# Designing a nanobody against RlmB

The target is the bacterial 23S rRNA (guanosine(2251)-2'-O)-methyltransferase RlmB.

Target sequence: MVKNKVHNKNIRKDNIFQVHGYNNCLPLLKKSQYEIIRIDILDQKKDYFASTVDFQKYSHCLRLLNKNDFYNKHESIRSQGIVVQFKGPIIKEIRNYKAVNSNSCLLILDNIEDPQNVGQIIRTAECAGINGIVFPSHNSFKVSNTIINVSQGAFLNMPLYEVTNISTTILDLKKNDHWVIGIENSIEAKLWSQLDYTGHIAIVVGSEGKGIRKKVIEHCDFLGNIPMQGDVNSLNVSAAVSAILFERLRQIKFKG

Starting nanobody, numbered sequentially rather than by an antibody scheme: QVQLVETGGGLVQPGGSLRLSCTASGFTFSDYAMNWVRQAPGKGLEWLSGIRQKGSSAYYADSVKGRFTISRDNAKNTLYLQMNSLQPDDTAVYFCARLLRPYYPGGEGYWGQGTQVTVSS

Co-folded model of the target and the binder:
């Protein structure tokens, strides 16, 4: 009457993903937390990849494909001669988040849906050296091949935290001594460059058209706006994130 | 009922120091950020400093940075402001406040009665 039980405890949904190109694939193959399902390498480039990919380690799932087979299989992507299919956790849980360094920043994405913008935001966040990205499980993007490929390998180094409720997450961050800054055009907002982005913070950005939801704004400690001089009345959200995160980096590294 | 009671004000000579205290009751003190705000004679409210729930993170207005230190003791439900290098233009009523937003002290919040600080020779 004894059955073998499979312990599937605490594993988040592990979708199968595919990445392509040098910047996504080579760092991925050096990580230990992902199961590599398949590596397709263009045979004409085998010598190019032999110095960076351990062909022996991956002999069970690595294929060298001739030109016709490779491009017939991968015709719709700019692969640079390498495509990797993998499985593993990309989304992490966040609970009772406590910063351990003197400076810490989480970026909170309120109702951001466009995969191109999200991939670019992940790339920018990694370049700017922040500690993670928070997004809601509903009315938001879903992690996809588009997002992780646009990130150009940055997804490997940028924690992605899916949460049920942004407002509850903000309250928990405040209880763990984070200050919350919303980027929003409002009468209460200060100029974005006049806010202090040092210490333990979270930065909230919303969609280009609707901004940050009212319930989320109500939990922000500070509001900042990025002023605009032209006739266009909104800035692309990826560009806004770049402006904010590099102002933060300037304050931390170069005196603000 | 939220109550905030400030103590420690008084007369001090230029260059001197004072320590203000604020005793909180009627709410779970450790669940809220706390603030010091002042109002000089004939002037509006000036936010000075805010401190996060556990006391490990604080922000200061430029006018007091380096001279004033905010702190809190959650076991005693008490907020502190250590004021050093006081000058005559620091003369004001100093308020303890639980504010919705630190930069906007005229907005929603709970306030103490204030304590007078006078800096003069």
């Amino acid at each position: 009457m004894v059955k073998n039980k499979v312990h599937n405890k605490n594993i988040r949904k592990d979708n199968i993903f595919q990445v392509h190109g040098y910047n996504n694939c080579l760092p991925l193959l050096k990580k230990s937390q992902y199961e590599i399902i398949r590596i397709d390498i263009l045979d004409q480039k085998k010598d190019y990849f032999a110095s960076t990919v351990d062909f022996q380690k991956y002999s069970h799932c690595l294929r060298l494909l001739n030109k016709n087979d490779f491009y017939n299989k991968h015709e719709s992507i700019r692969s640079q001669g390498i495509v990797v299919q993998f499985k593993g956790p990309i989304i992490k849980e966040i609970r009772n988040y406590k910063a351990v360094n003197s400076n810490s920043c989480l970026l909170i994405l309120d109702n951001i849906e466009d995969p191109q913008n999200v991939g670019q935001i992940i790339r920018t966040a990694e370049c700017a050296g922040i500690n993670g990205i928070v997004f809601p499980s509903h009315n938001s993007f879903k992690v996809s091949n588009t997002i992780i490929n646009v990130s150009q390998g940055a997804f490997l180094n940028m924690p992605l935290y899916e949460v049920t409720n942004i407002s509850t997450t903000i309250l928990d961050l405040k209880k763990n001594d984070h200050w919350v800054i919303g980027i929003e055009n409002s009468i209460e907002a200060k100029l974005w460059s006049q806010l202090d982005y040092t210490g333990h913070i979270a930065i909230v950005v919303g969609s280009e058209g609707k901004g940050i939801r009212k319930k989320v704004i109500e939990h922000c400690d500070f509001l900042g706006n990025i002023p605009m001089q032209g006739d266009v009345n909104s800035l692309n959200v990826s560009a806004a994130v770049s402006a904010i995160l590099f102002e933060r980096l300037r304050q931390i590294k170069f005196k603000g | 009922q939220v109550q905030l009671v400030e103590t420690g004000g008084g007369l001090v000579q230029p260059g001197g120091s004072l320590r203000l205290s604020c005793t909180a009751s009627g709410f779970t003190f450790s669940d809220y950020a706390m603030n010091w705000v002042r109002q000089a004679p004939g002037k509006g409210l000036e936010w000075l400093s805010g401190i996060r729930q556990k006391g490990s993170s604080a922000y200061y207005a430029d006018s007091v940075k380096g001279r004033f230190t905010i702190s809190r003791d959650n076991a005693k439900n008490t907020l502190y402001l250590q004021m050093n290098s006081l000058q005559p233009d620091d003369t004001a009523v100093y308020f303890c406040a639980r504010l919705l937003r630190p930069y906007y002290p005229g907005g929603e919040g709970y306030w103490g009665q204030g304590t007078q600080v006078t800096v003069s020779s």

All structures here, and all verdicts on whether an edit strengthens, weakens or maintains binding, are computed rather than measured.

## The CDR2 and CDR3 loops

Trial 1. Binder L100, in CDR3, only grazes target E218. What does L100→K do?

Result: Predicted binding is about the same, so the starting design remains the current lead. The lysine finds no lasting partner, and a new salt bridge elsewhere, from binder K65 to target D196, brings no net gain.

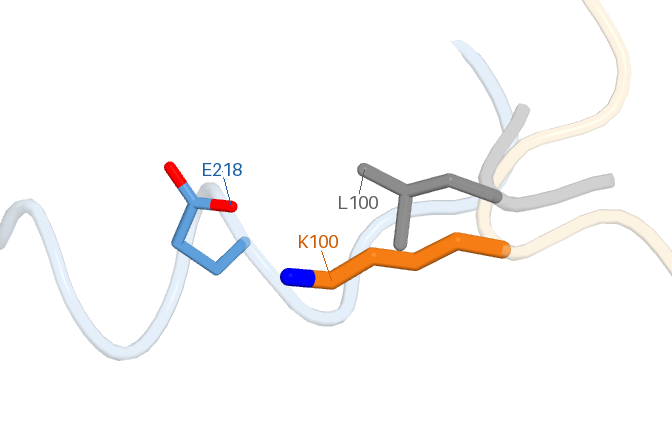
L100→K near target E218, with the old side chain gray, the new one orange and target residues blue. These views use one predicted model apiece and draw its polar contacts as dashes; the text follows the consensus of the predictions, so the two can differ.

Trial 2. Binder Q53, in CDR2, rests against target helix residues K174 and K175, and its backbone hydrogen-bonds to D177. How does Q53→P fare?

Result: It ties with the current lead in silico and is not kept. Proline touches target D177 without the hydrogen bond. Binder R52 loses its salt bridge to target D221 while binder A33 gains contact with target W179, so losses and gains may cancel.

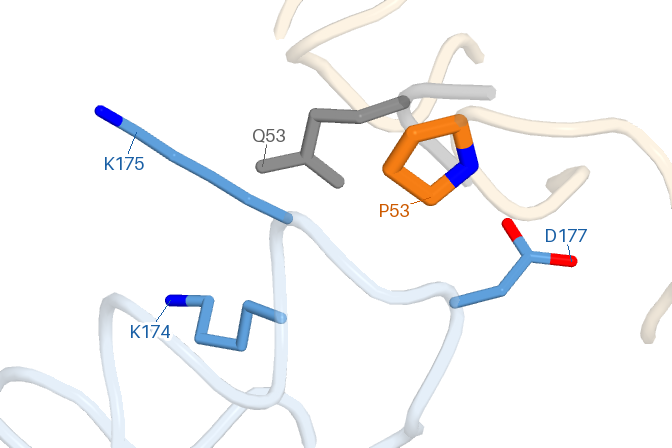
Q53→P with target K174, K175 and D177.

Trial 3. Binder R101 forms a salt bridge with target E188 and hydrogen-bonds to the backbones of I217 and C220. What if it changes along with both earlier positions, in Q53→K + L100→Y + R101→F?

Result: The variant is far inferior by the score. It has no reliable modelled placement, so losing the arginine's bonds is only one possible cause.

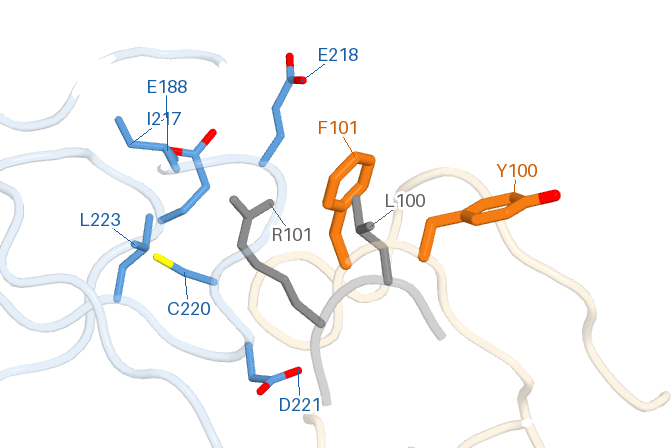
R101→F and L100→Y near target E188, I217, E218 and C220.

Trial 4. Binder K54 hydrogen-bonds to target N176 and D177 but lies near the similarly charged K98. What happens with Q53→W + K54→E + R101→E?

Result: Predicted binding is far weaker, again without a trustworthy structure. Glutamate at 101 could repel target E188, though no edit is isolated.

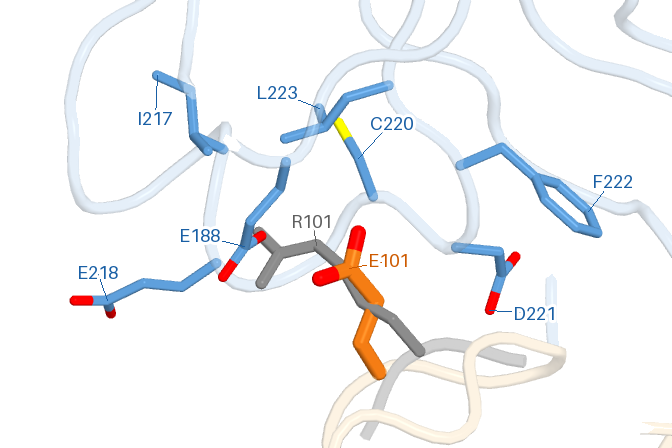
R101→E, laid onto the earlier design's pose, near target E188, I217, C220 and D221.

## Around target D177, W179 and F222

Trial 5. Binder P102, in CDR3, lies against target D221 and F222. What follows from P102→L?

Result: It outperforms the starting design in silico and becomes the current lead. Leucine contacts target W179 and F222 and makes a backbone-to-backbone hydrogen bond with D221. It probably helps by covering aromatic surface and supplying the backbone NH that proline lacks.

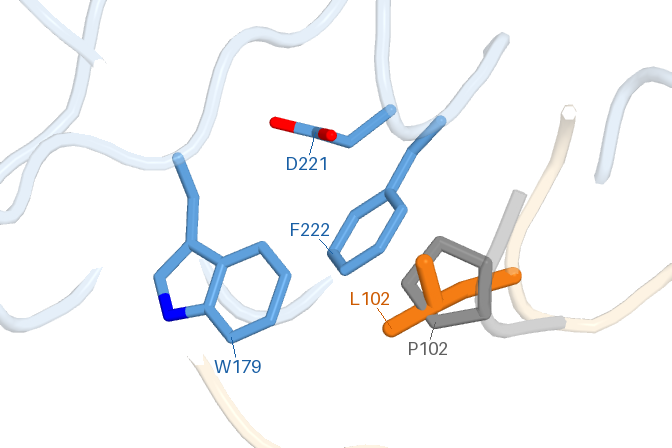
P102→L with target W179, D221 and F222.

Trial 6. Binder Q53 now only brushes target K174. Does Q53→G matter?

Result: Predicted binding is weaker, and glutamine stays. Glycine makes no stable contact, but there was little to lose. Since proline was tolerated earlier, added loop flexibility may be the cost.

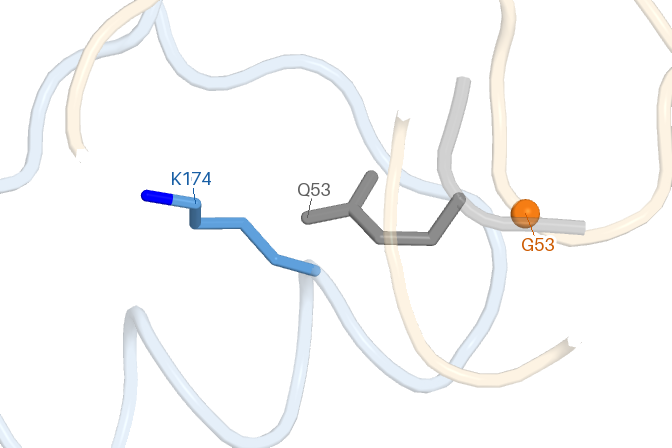
Q53→G beside target K174.

Trial 7. In CDR2, R52 touches target D177 and W179, and binder K54 hydrogen-bonds to the target K175 backbone. Binder Y59 lies against target W179, D196 and F222, bonding to the D196 backbone. How does R52→S + K54→R + Y59→R compare?

Result: Superior by the score, it becomes the current lead. S52 hydrogen-bonds to target D177, and R54 adds bonds to target N176 and D177. R59 keeps the tyrosine's contacts, adding a salt bridge to target D196 and a bond to the T198 backbone. This richer polar network plausibly outweighs the loss of binder R101's salt bridge, but no single edit can take the credit.

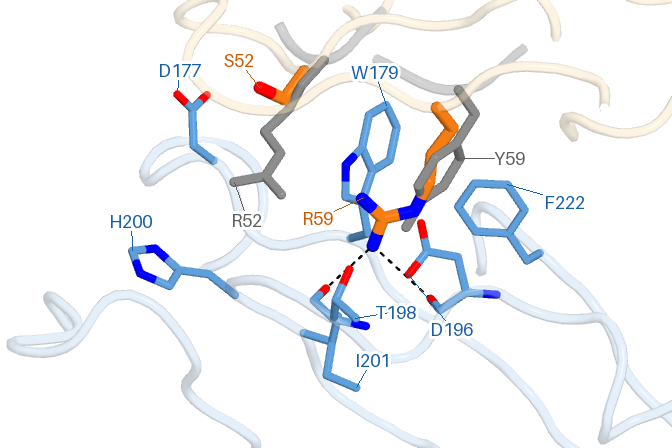
Y59→R and R52→S with target D177, W179, D196, T198 and F222.

Trial 8. Binder L102 nestles against target W179, D221 and F222. What is the effect of L102→D?

Result: It underperforms the current lead in silico. Aspartate retains only the target F222 contact and loses the backbone bond. A short, charged side chain probably suits this aromatic patch poorly.

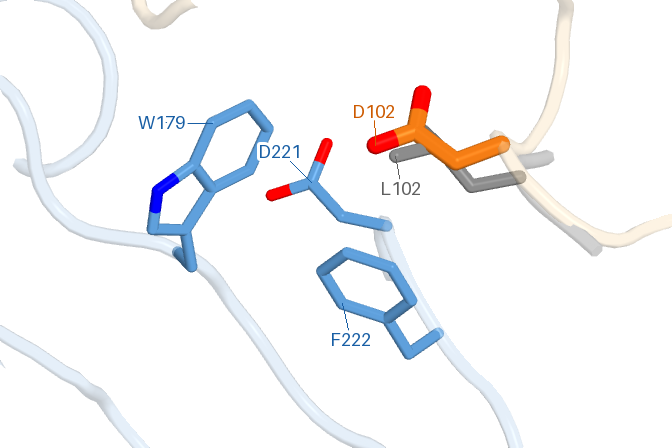
L102→D with target W179, D221 and F222.

Trial 9. Binder G50 scarcely reaches target W179, binder Q53 contacts target K174 and D177, and binder R59 pairs with target D196. What comes of G50→I + Q53→L + R59→K?

Result: The combination is inferior by the score and is dropped. I50 meets target W179 and F222, and K59 keeps the salt bridge but not the bond to the target D196 backbone. Binder positions 52 and 53 lose their hydrogen bonds to target D177. The added bulk may disturb CDR2, though the edits' effects cannot be separated here.

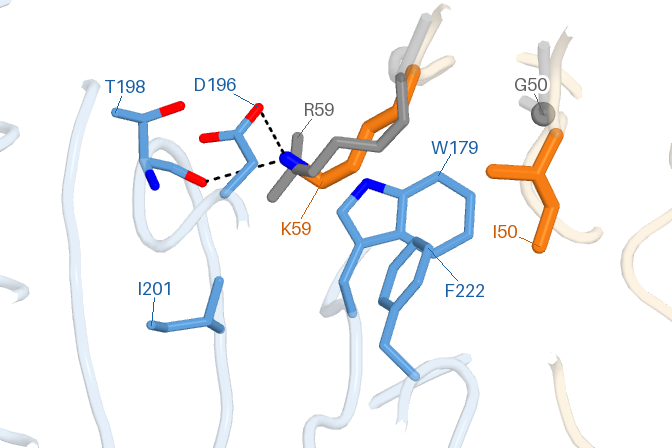
R59→K and G50→I with target W179, D196, T198 and F222.

## The aromatic patch and its charged neighbours

Trial 10. Binder Y103, in CDR3, leans on target K190, L195 and F222. What does Y103→N change?

Result: Predicted binding is stronger, making this the current lead. Asparagine keeps target K190 and F222 and gives up L195. The contacts do not explain the gain.

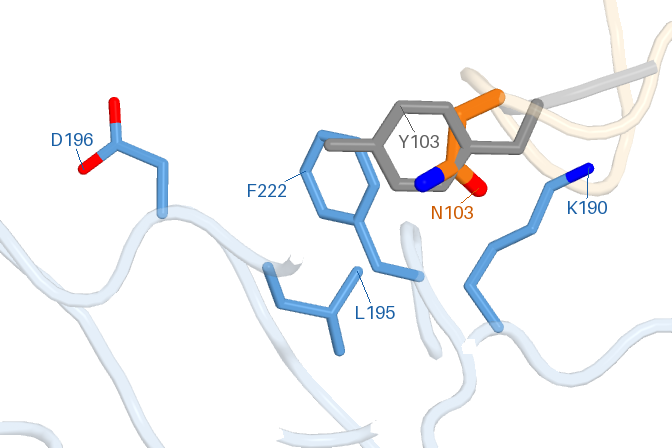
Y103→N with target K190, L195 and F222.

Trial 11. Binder L102 still covers target W179 and F222 and bonds to the D221 backbone. How does L102→E do?

Result: It underperforms in silico by a wide margin. The contacts and backbone bond survive, but a negative charge now sits near target D221. Repulsion and the cost of burying a charge could explain why both acidic residues trail leucine.

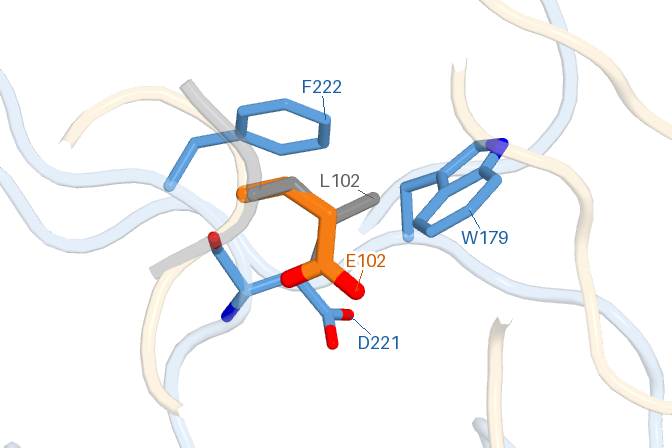
L102→E with target W179, D221 and F222.

Trial 12. Binder R59 lies across target W179 and F222 while bonding to D196 and T198. What does R59→F bring?

Result: By the score, it is inferior to the current lead. Phenylalanine preserves the packing but loses the salt bridge and hydrogen bonds, suggesting that those polar links matter.

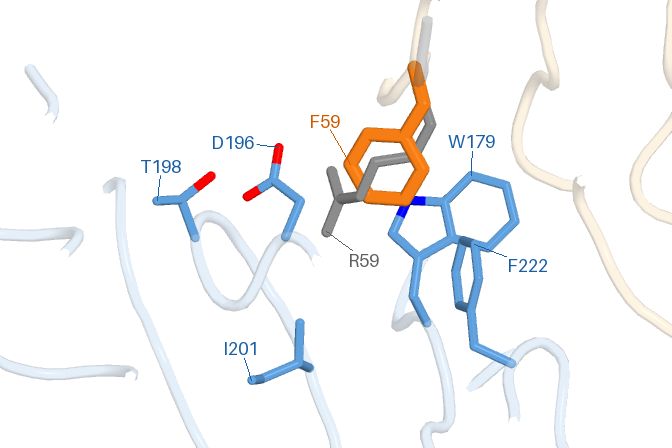
R59→F with target W179, D196, T198 and F222.

Trial 13. In the current lead, binder R101 again pairs with target E188, touches L223 and bonds to the I217 and C220 backbones. What about R101→L?

Result: Predicted binding is much weaker. Leucine contacts target F222 and L223, and binder N103 gains a bond to the target L223 backbone. These apparently cannot replace arginine's charge and hydrogen bonds.

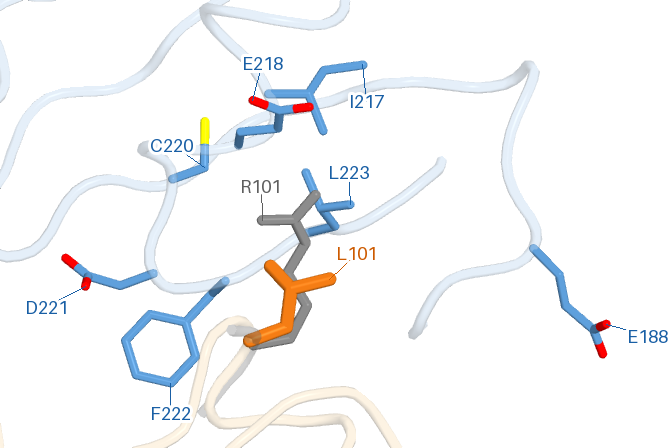
R101→L with target E188, I217, C220, F222 and L223.

Trial 14. Binder R54 bonds to target K175 and D177, binder R59 to target D196 and T198, and binder N103 touches target K190 and F222. Where does R54→K + R59→Y + N103→Y land?

Result: It greatly underperforms the current lead in silico. Y103 regains target L195, but Y59 lacks the salt bridge and the target T198 bond, and binder positions 53, 54 and 56 lose backbone bonds to target D177. The cost may be shared among the edits.

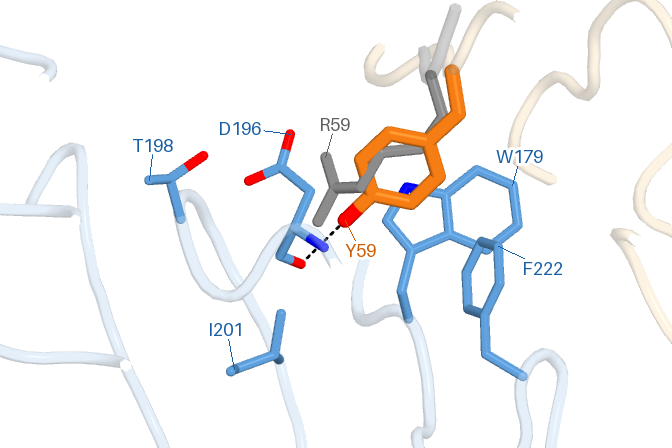
R59→Y with target W179, D196, T198 and F222.

Trial 15. Binder N103 sits against target K190 and F222. How does the similarly sized N103→V behave?

Result: It is far inferior by the score. Valine touches the same residues, and binder S56 loses its packing against target D177, so contacts explain little. With tyrosine also trailing asparagine, the site may prefer a small, polar side chain.

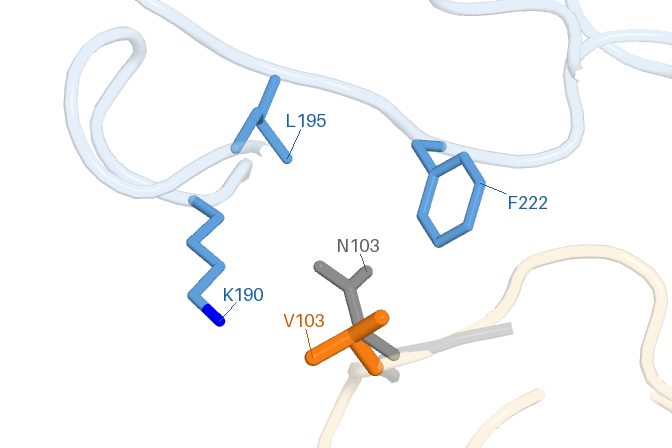
N103→V with target K190, L195 and F222.

Trial 16. Binder R59 offers a positive charge to target D196 while touching W179 and F222. What does R59→K do alone?

Result: Predicted binding is essentially unchanged, and arginine stays. Lysine loses target F222 but keeps the D196 salt bridge and bonds to T198, so charge seems to matter most. This hints that the other edits caused the loss in trial 9.

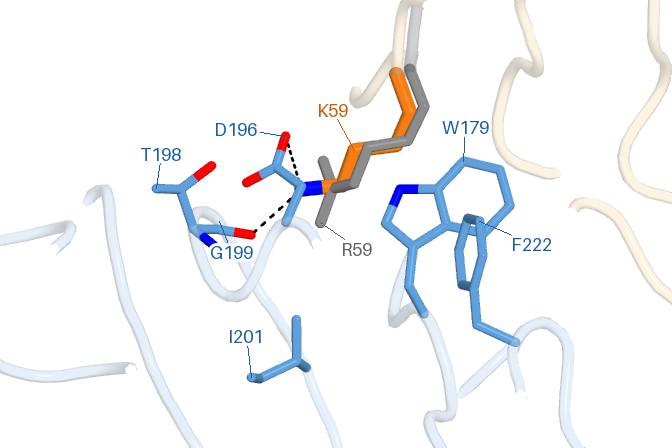
R59→K with target W179, D196, T198 and F222.

## The whole interface

The best design comes from trial 10 and carries R52→S + K54→R + Y59→R + P102→L + Y103→N. Its predicted binding is far stronger than the starting design's, and its interface is modelled with confidence.

Final sequence: QVQLVETGGGLVQPGGSLRLSCTASGFTFSDYAMNWVRQAPGKGLEWLSGISQRGSSARYADSVKGRFTISRDNAKNTLYLQMNSLQPDDTAVYFCARLLRLNYPGGEGYWGQGTQVTVSS

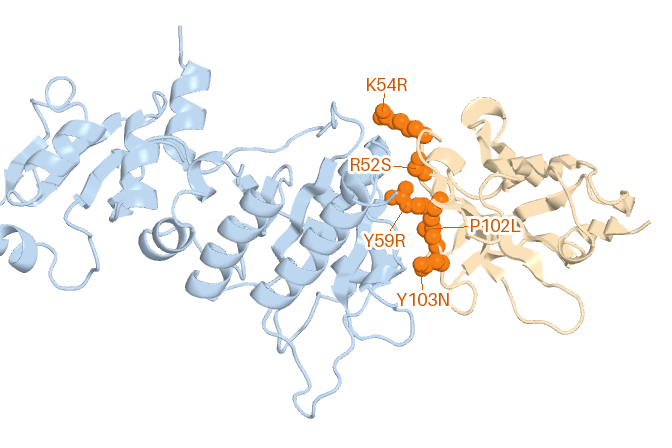
The final complex, with the target pale blue, the binder pale orange and side chains that differ from the start as orange spheres.

In CDR3, the predictions favor arginine at 101 for target E188 and the nearby backbone, leucine at 102 for target W179 and F222, and a small, polar asparagine at 103. In CDR2, they favor arginine or lysine at 59 facing target D196, plus a hydrogen-bond network around target D177. Binder S52 and R54 join that network, though neither was tested alone.

The predictions argue against acidic residues at binder position 102, glycine at 53, valine or tyrosine at 103, and trading the positive charge at 59 or 101 for hydrophobic contact alone.